The surface covered by this nanobody, on a fasciclin domain-containing protein from an unclassified Polynucleobacter, is built from helices and loops, with acidic side chains beside a hydrophobic patch. All structures here are predicted, and every binding outcome is computed from them rather than measured.

Target sequence: MQLQNKVLKMSSSTYEHFEGCVLCGLIDTAISSGIFKIWTKLIKKSEWFQLLDNGGFFTLFIPTDAAFSRVPPEYLQALESNPEELNDFIDHFIVPEFASTKVHNSHYSSIAGDDLLIESNLSGPSVNRVSIKIENIIATNGMIHAVDSIDIFNTKKN

Starting nanobody: QVQLVESGGGLVQPGGSLRLSCVDSRSIFNYNKVNWYRQAPGKERELVAALPKSGSPLYADSVKGRFTISRDNAKNTVYLQMRDLKPEDTAVYYCNLRRPGSRRGVPWGQGTQVTVSS

Backbone model:
Amino acid sequence: MQLQNKVLKMSSSTYEHFEGCVLCGLIDTAISSGIFKIWTKLIKKSEWFQLLDNGGFFTLFIPTDAAFSRVPPEYLQALESNPEELNDFIDHFIVPEFASTKVHNSHYSSIAGDDLLIESNLSGPSVNRVSIKIENIIATNGMIHAVDSIDIFNTKKN
Amino acid sequence: QVQLVESGGGLVQPGGSLRLSCVDSRSIFNYNKVNWYRQAPGKERELVAALPKSGSPLYADSVKGRFTISRDNAKNTVYLQMRDLKPEDTAVYYCNLRRPGSRRGVPWGQGTQVTVSS
Repeated sequence: MQLQNKVLKMSSSTYEHFEGCVLCGLIDTAISSGIFKIWTKLIKKSEWFQLLDNGGFFTLFIPTDAAFSRVPPEYLQALESNPEELNDFIDHFIVPEFASTKVHNSHYSSIAGDDLLIESNLSGPSVNRVSIKIENIIATNGMIHAVDSIDIFNTKKN
Repeated sequence: QVQLVESGGGLVQPGGSLRLSCVDSRSIFNYNKVNWYRQAPGKERELVAALPKSGSPLYADSVKGRFTISRDNAKNTVYLQMRDLKPEDTAVYYCNLRRPGSRRGVPWGQGTQVTVSS
């Protein structure tokens, strides 16, 4: 599945708005990409649907639909039927500040409190060793990184 | 156990102001997000405002510009300052917080009633 060329014109060295979604917020940018259908379905049911475009600057680490295809269907069903679990899940993917892949070996805190380490390696940028497939997608109120797995955070490992 | 206690509600005329308080018997440091919700009779509980550990406060469209969420760490208290109150703001208001590791460790409190009536 491919992003529209308009969205993909954003290189890692620039933060220009893409032609096809000029001056779009994070949610509309994610929808227009075409590769975040599962995540956008989840976000629309979450508290963040009205919060993301209502002030503030955020960086989203959004799992692609391919990343979600490796998640058990019953887990997704549980998220969709349990608002508190859904909101806790979404909190893991939102950083309330600018988090560019251009700043090597940087640590950021997600809303959920995860320590997200952004690194560069020979195969490209990563967050907690999960590949960032498309980086630095700019929106009017933030930035999106497309990630290859939902496992960008530490879940309950004590 | 963490126990959040809401207070500061009451009866107020349209255009009036109230300041709600949410007290955490422990420290309010080291939580990820503190939220204010409200629930009007016959409606689902809805998020009104959120205060992340870092970053700017967040507000629902219906209250943006009228409500202000803040915290006083010395008093272990989170506030919701409500201005220009309208009849549609009538609801029971609840605070809730998200701590790393478990959402189930913070049960809902009794809430505080806000009634805006001429």

Numbering runs sequentially along each chain. Initially, binder Lys33, Arg98 and Arg103 form salt bridges with the target's acids, while binder Leu47, Pro52 and Leu58 cover the hydrophobic patch. Binder Tyr59, Asp61 and Lys64 hydrogen-bond to target Asn54.

## Round 1: R103K

Binder Arg103, in CDR3, pairs with target Glu85. On this prediction, R103K would make binding stronger, and the variant becomes the current lead. Lys103 only grazes target Asp88, while target Asp91 switches partners from binder Lys33 to Arg98, so the benefit may be indirect.

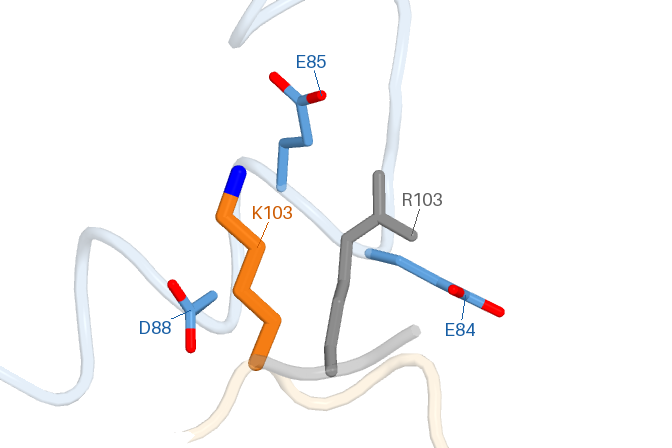
R103K near target Glu84, Glu85 and Asp88, with the old side chain gray, the new one orange and target residues blue. Throughout, dashed lines are the polar contacts of just the one model drawn; the discussion ignores those that don't recur across predictions.

## Round 2: G55S, L58V, S102Y, R104Y

In CDR2, Gly55 brushes target Pro96, and Leu58 rests against target Trp48, Leu51 and Phe58. In CDR3, Ser102 skims target Asp88, and Arg104 pairs with target Glu47. According to the structural model, these substitutions greatly decrease binding, and they are dropped. No reliable binding geometry emerges, leaving the cause unclear.

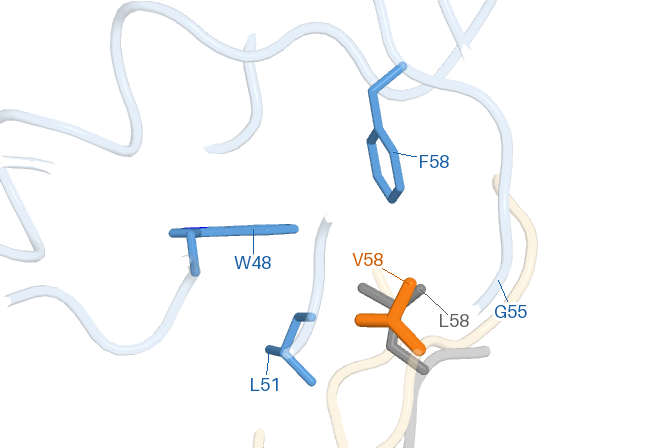
L58V beside target Trp48, Leu51 and Phe58.

## Round 3: N32A, G55D, L58A, R104G

Binder Gly55, Leu58 and Arg104 change again, along with CDR1's Asn32, which hydrogen-bonds to target Ser109. Of the current lead and this variant, the better predicted binder is by far the lead, which stays. The variant cannot be placed with confidence; trimming several contacting side chains together may remove too much support.

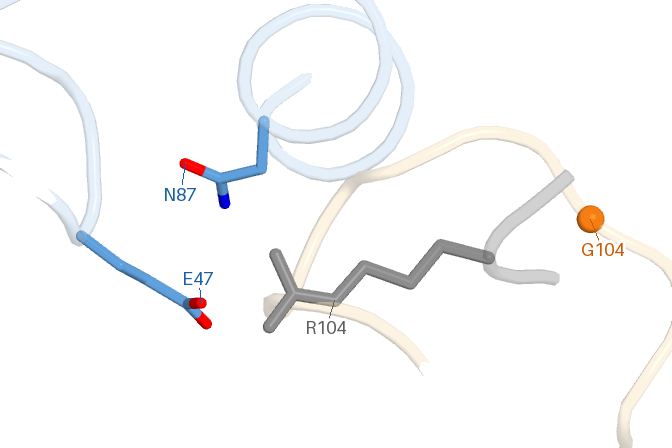
R104G overlaid on the earlier pose, near target Glu47 and Asn87.

## Round 4: S102G

Binder Ser102 makes only glancing contact with target Asp88. In silico, S102G should not appreciably alter affinity, and the lead is retained. Glycine makes the same faint contact, suggesting that the hydroxyl contributes little.

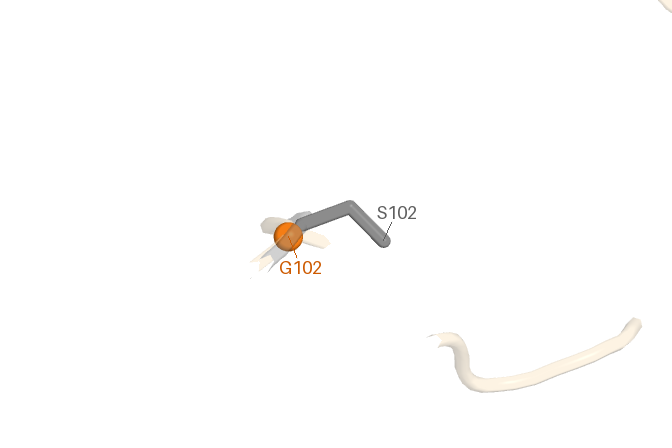
S102G, with no target residue close enough to draw.

## Round 5: N32H, L58V

Binder Asn32 bonds to target Ser109, and binder Leu58 covers the hydrophobic patch. Engineered into the current lead, N32H and L58V are predicted to loosen binding sharply, and neither is kept. No dependable pose results. Valine's recurrence suggests that its beta-branched shape fits poorly, although it has not been tested alone.

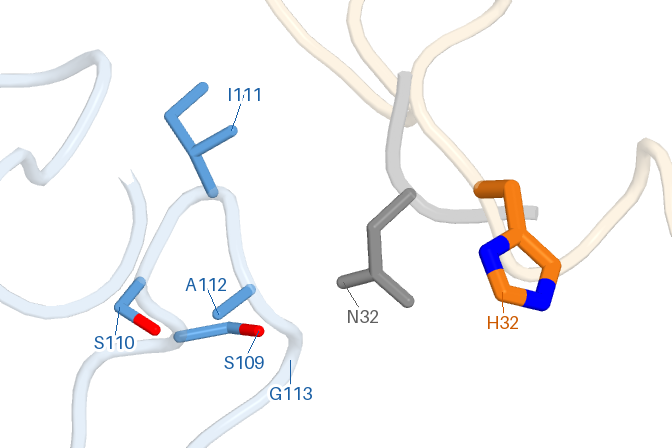
N32H overlaid on the earlier pose, beside target Ser109 to Gly113.

## Round 6: N32S, S54N

Binder Asn32, the partner of target Ser109, changes together with CDR2's Ser54, which skims target Pro96 and Glu97. With both substitutions in place, the binder is predicted to outperform the current lead, and replaces it. Ser32 hydrogen-bonds to the backbone of target Ile111, while binder Asn54 remains peripheral. The new bond may help, but the effects cannot be separated.

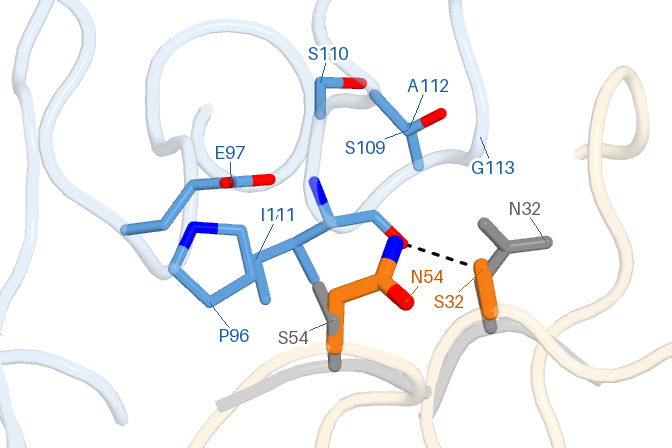
N32S and S54N near target Pro96, Glu97, Ser109 and Ile111.

## Round 7: P52A, G105R

Pro52 in CDR2 lies against target Pro96 and Ile111, whereas Gly105 in CDR3 has no lasting contact. On this prediction, the pair would make binding much weaker, so the lead stands. Ala52 scarcely reaches target Pro96, and Arg105 pairs with target Glu47. In this background, lost packing may outweigh the added salt bridge.

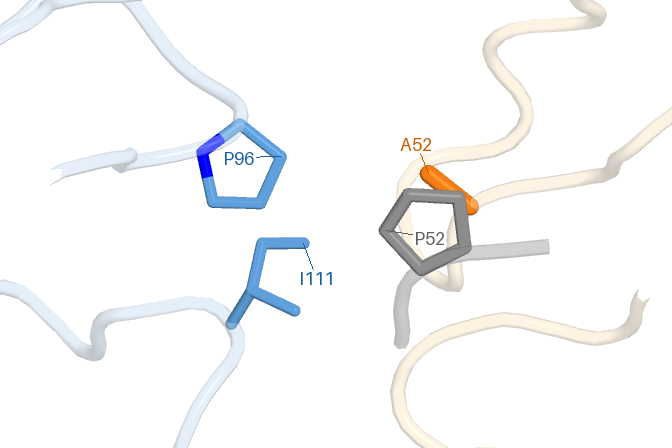
P52A beside target Pro96 and Ile111.

## Round 8: N54R

Binder Asn54 lightly contacts target Pro96, Glu97 and Ser109. According to the structural model, N54R decreases binding, and asparagine stays. Arginine forms no salt bridge with Glu97, and its bulk may unsettle nearby packing: binder Pro52 loses its hold on target Pro96, as does binder Lys33 on target Trp48.

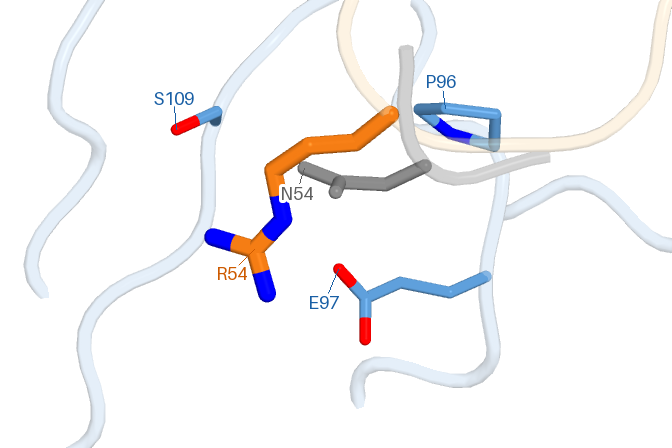
N54R near target Pro96, Glu97 and Ser109.

## Round 9: N30D, S56Q, L58A

Asn30 in CDR1 has no stable contact, Ser56 in CDR2 grazes target Gly56, and binder Leu58 covers target Trp48, Leu51 and Phe58. Of lead and variant, the better predicted binder is the variant, which is carried forward. Ala58 still meets Leu51, while binder Pro57 and Tyr59 form backbone-to-backbone hydrogen bonds with target Gly56 and Asn54. A smaller side chain may let the backbones approach, although L58A did not suffice among the substitutions of round 3.

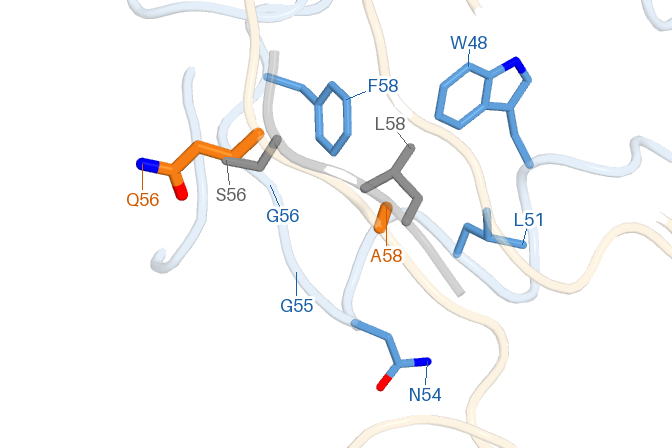
L58A and S56Q near target Leu51, Asn54, Gly56 and Phe58.

## Round 10: K33D, A58N, Y59V

Lys33 in CDR1 pairs with target Glu47 and lies along target Trp48 and Ile111. Binder Ala58 and Tyr59 engage target Leu51 and Asn54, respectively. In silico, these substitutions should lower affinity severely, and they are discarded. No convincing pose is found. Plausibly, aspartate repels Glu47 and polar asparagine suits the hydrophobic patch poorly.

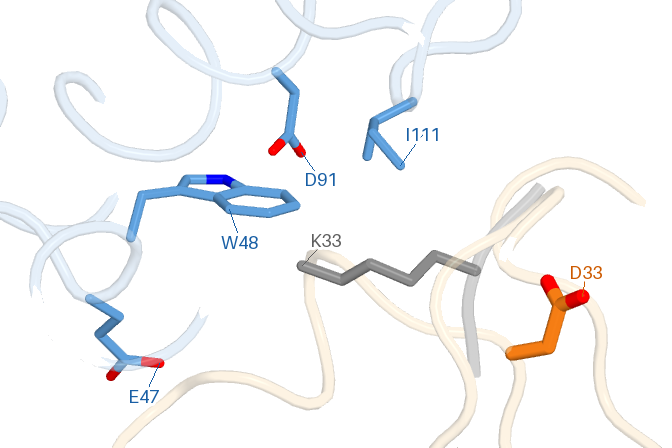
K33D among target Glu47, Trp48, Asp91 and Ile111.

## Round 11: F29S, G105R

Neither Phe29 in CDR1 nor Gly105 in CDR3 touches the target consistently. Engineered into the current lead, F29S and G105R tighten modelled binding, and both are kept. Arg105 again pairs with target Glu47, this time with binder Pro52 intact. Charge complementarity is a likely reason, though F29S may contribute.

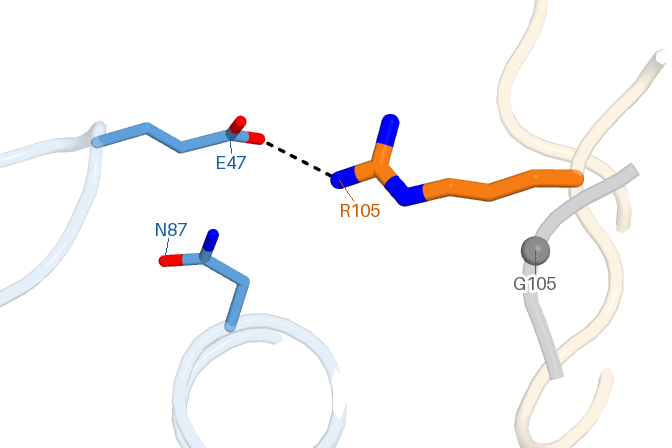
G105R near target Glu47 and Asn87.

## Round 12: V34M, P52A, R104G, V106L

Binder Pro52 contacts target Pro96 and Ile111, while CDR1's Val34 and CDR3's Arg104 and Val106 have no steady partners in this lead. With all four replaced, the binder is expected to outperform the current lead, and succeeds it. Binder Ala52 and Asn54 settle against target Pro96, the asparagine bonding to its backbone, and binder Lys33 regains target Asp91.

P52A and R104G both appeared in earlier losing variants, so context evidently matters. Arg104 may be dispensable now that Arg105 serves target Glu47.

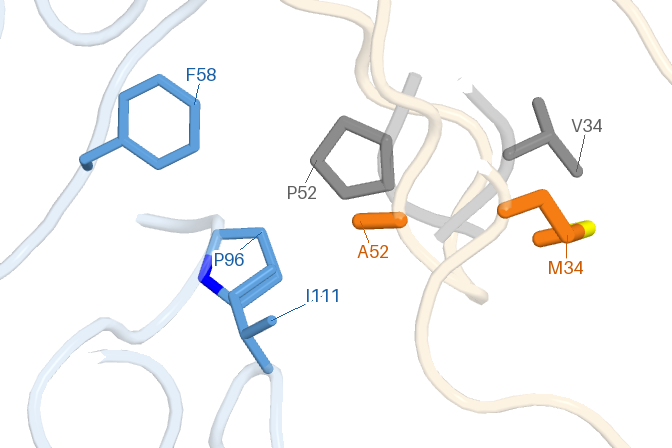
P52A and V34M near target Phe58, Pro96 and Ile111.

## Round 13: R98F

Arg98 in CDR3 forms salt bridges with target Asp88 and Asp91, bonds to the Asp88 backbone and leans on target Ala112. On this prediction, R98F would make binding weaker, so arginine remains. Phenylalanine finds no lasting contact, presumably because an uncharged ring offers these acids little.

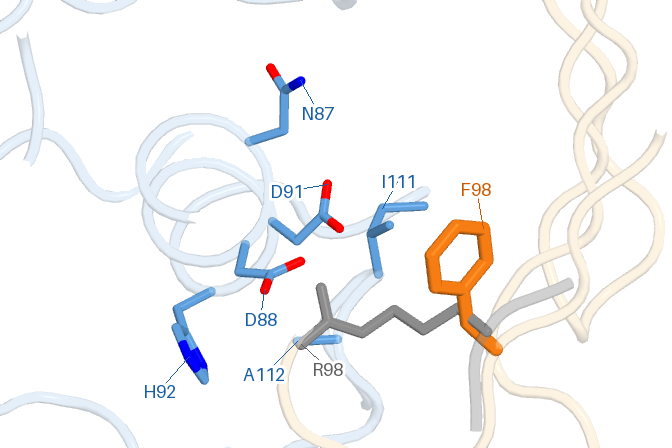
R98F near target Asp88, Asp91 and Ala112.

## Round 14: S32R, A50Y, A58P, Y59L

Binder Ser32 and Tyr59 hydrogen-bond to target Ile111 and Asn54, respectively. In CDR2, Ala50 brushes target Leu51, and Ala58 sits against target Leu51 and Phe58. According to the structural model, the substitutions markedly decrease binding, and none is kept. Tyr50 reaches target Trp48, Phe58 and Ile111, but binder Ala52 and Asn54 lose their grip on target Pro96, and Arg32 lacks serine's bond. Added bulk may displace CDR2.

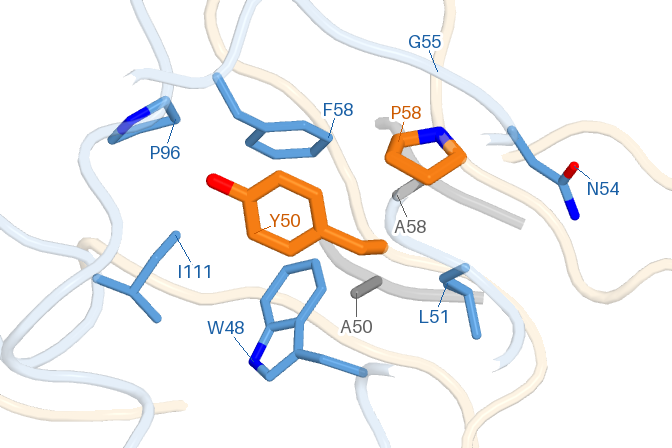
A58P and A50Y beside target Trp48, Leu51, Phe58 and Ile111.

## Round 15: N54F, R98K

Binder Asn54 bonds to the backbone of target Pro96, and binder Arg98 spans target Asp88 and Asp91. Between lead and variant, the prediction strongly favors the lead, which stays. Phe54 rests on target Ser109, and Lys98 keeps only the Asp88 salt bridge. Lost hydrogen bonding at either position could explain the drop.

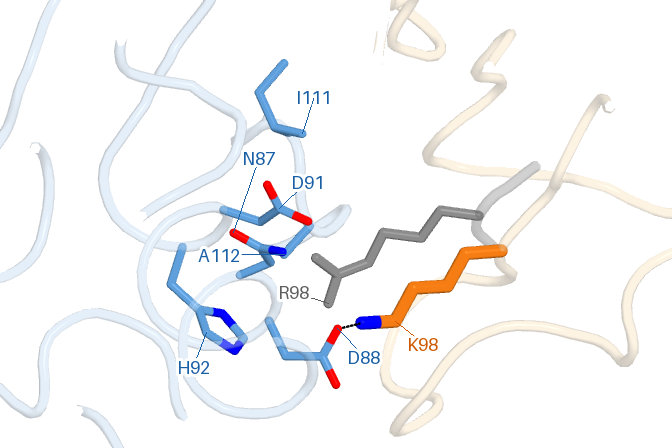
R98K near target Asp88, Asp91 and Ala112.

## Round 16: S102D

Binder Ser102 skims target Asp88 and His92. In silico, S102D should leave affinity about the same, and it is not adopted. Aspartate merely grazes His92, so this position is probably too peripheral for its charge to matter much.

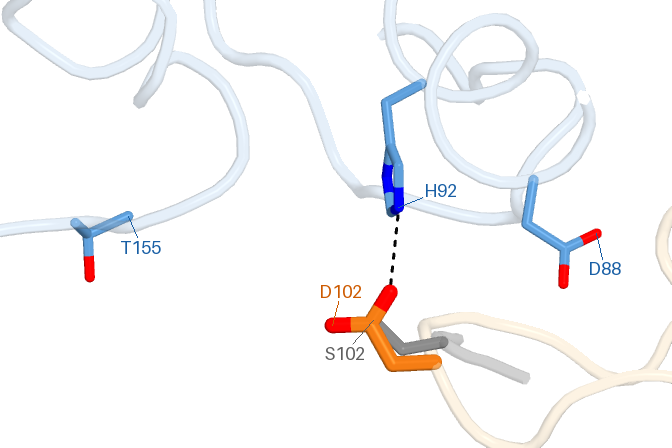
S102D near target Asp88 and His92.

## Round 17: S32A, Q56N, R105Y

Binder Ser32 and Gln56 bond to the backbones of target Ile111 and Phe57, while binder Arg105 pairs with target Glu47 and Asp91. Engineered into the current lead, the substitutions roughly preserve predicted binding, and the lead is unchanged. Ala32 contacts target Ala112, Tyr105 hydrogen-bonds to target Asp91, and Asn56 bonds to the target backbone at Gly56, Phe57 and Pro96. These gains may offset the lost interactions.

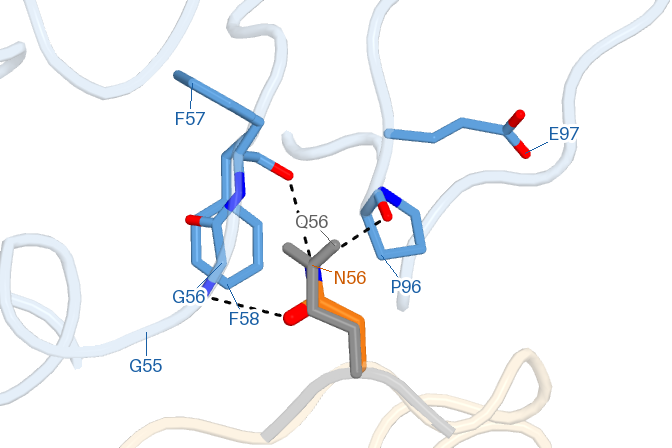
Q56N beside target Gly56, Phe57, Phe58 and Pro96.

## Round 18: N54T, P57I, R98K, G101I

Binder Asn54, Pro57 and Gly101 bond to the target backbone at Pro96, Gly56 and Ala112, respectively, and binder Arg98 holds target Asp88 and Asp91. With these substitutions in place, the binder is predicted to fall far below the current lead, and is set aside. Lys98 retains the salt bridges, and Ile101 meets target Asp88 and His92, but positions 54, 98 and 101 lose their hydrogen bonds to the target backbone. Charge alone appears insufficient, though no single substitution can be blamed.

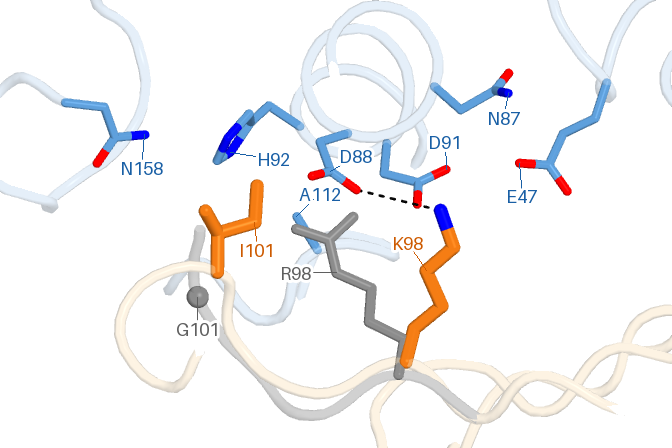
R98K and G101I near target Asp88, Asp91, His92 and Ala112.

## What the target favors

The best design is the lead from round 12, predicted to bind far better than the starting nanobody.

Final nanobody: QVQLVESGGGLVQPGGSLRLSCVDSRSISDYSKMNWYRQAPGKERELVAALAKNGQPAYADSVKGRFTISRDNAKNTVYLQMRDLKPEDTAVYYCNLRRPGSKGRLPWGQGTQVTVSS

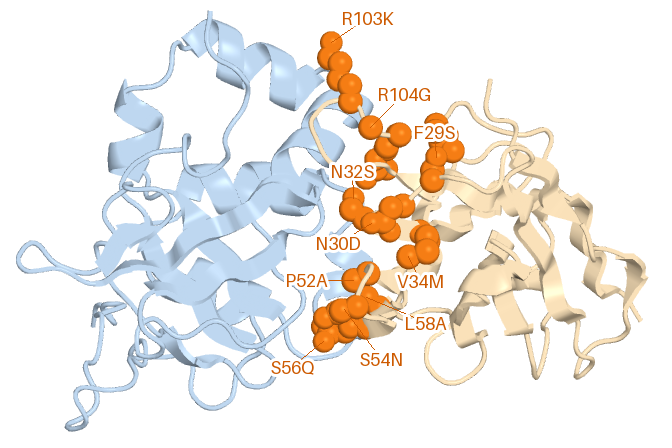
The final complex, with the target pale blue, the binder pale orange and side chains that differ from the start as orange spheres.

The predictions favor positive side chains facing target Glu47, Asp88 and Asp91, supplied by binder Lys33, Arg98 and Arg105. The evidence is clearest for Arg98, which combines charge, packing and hydrogen bonding. Position 105 accepts tyrosine in at least one combination, and position 102 tolerates glycine or aspartate.

Over the hydrophobic patch and target Pro96, the favored design pairs small binder residues, Ala52 and Ala58, with amides at binder positions 54 and 56 that bond to the target backbone. Binder Ser32, Pro57, Tyr59 and Gly101 add further bonds to that backbone, while framework Tyr37, Leu47, Asp61 and Lys64 remain in contact.

The predictions disfavor replacing binder Arg98 or putting arginine at binder position 54. Less certainly, since these substitutions came only in combinations, they also argue against an acid at 33, a bulky ring at 50, and valine, asparagine or proline at 58.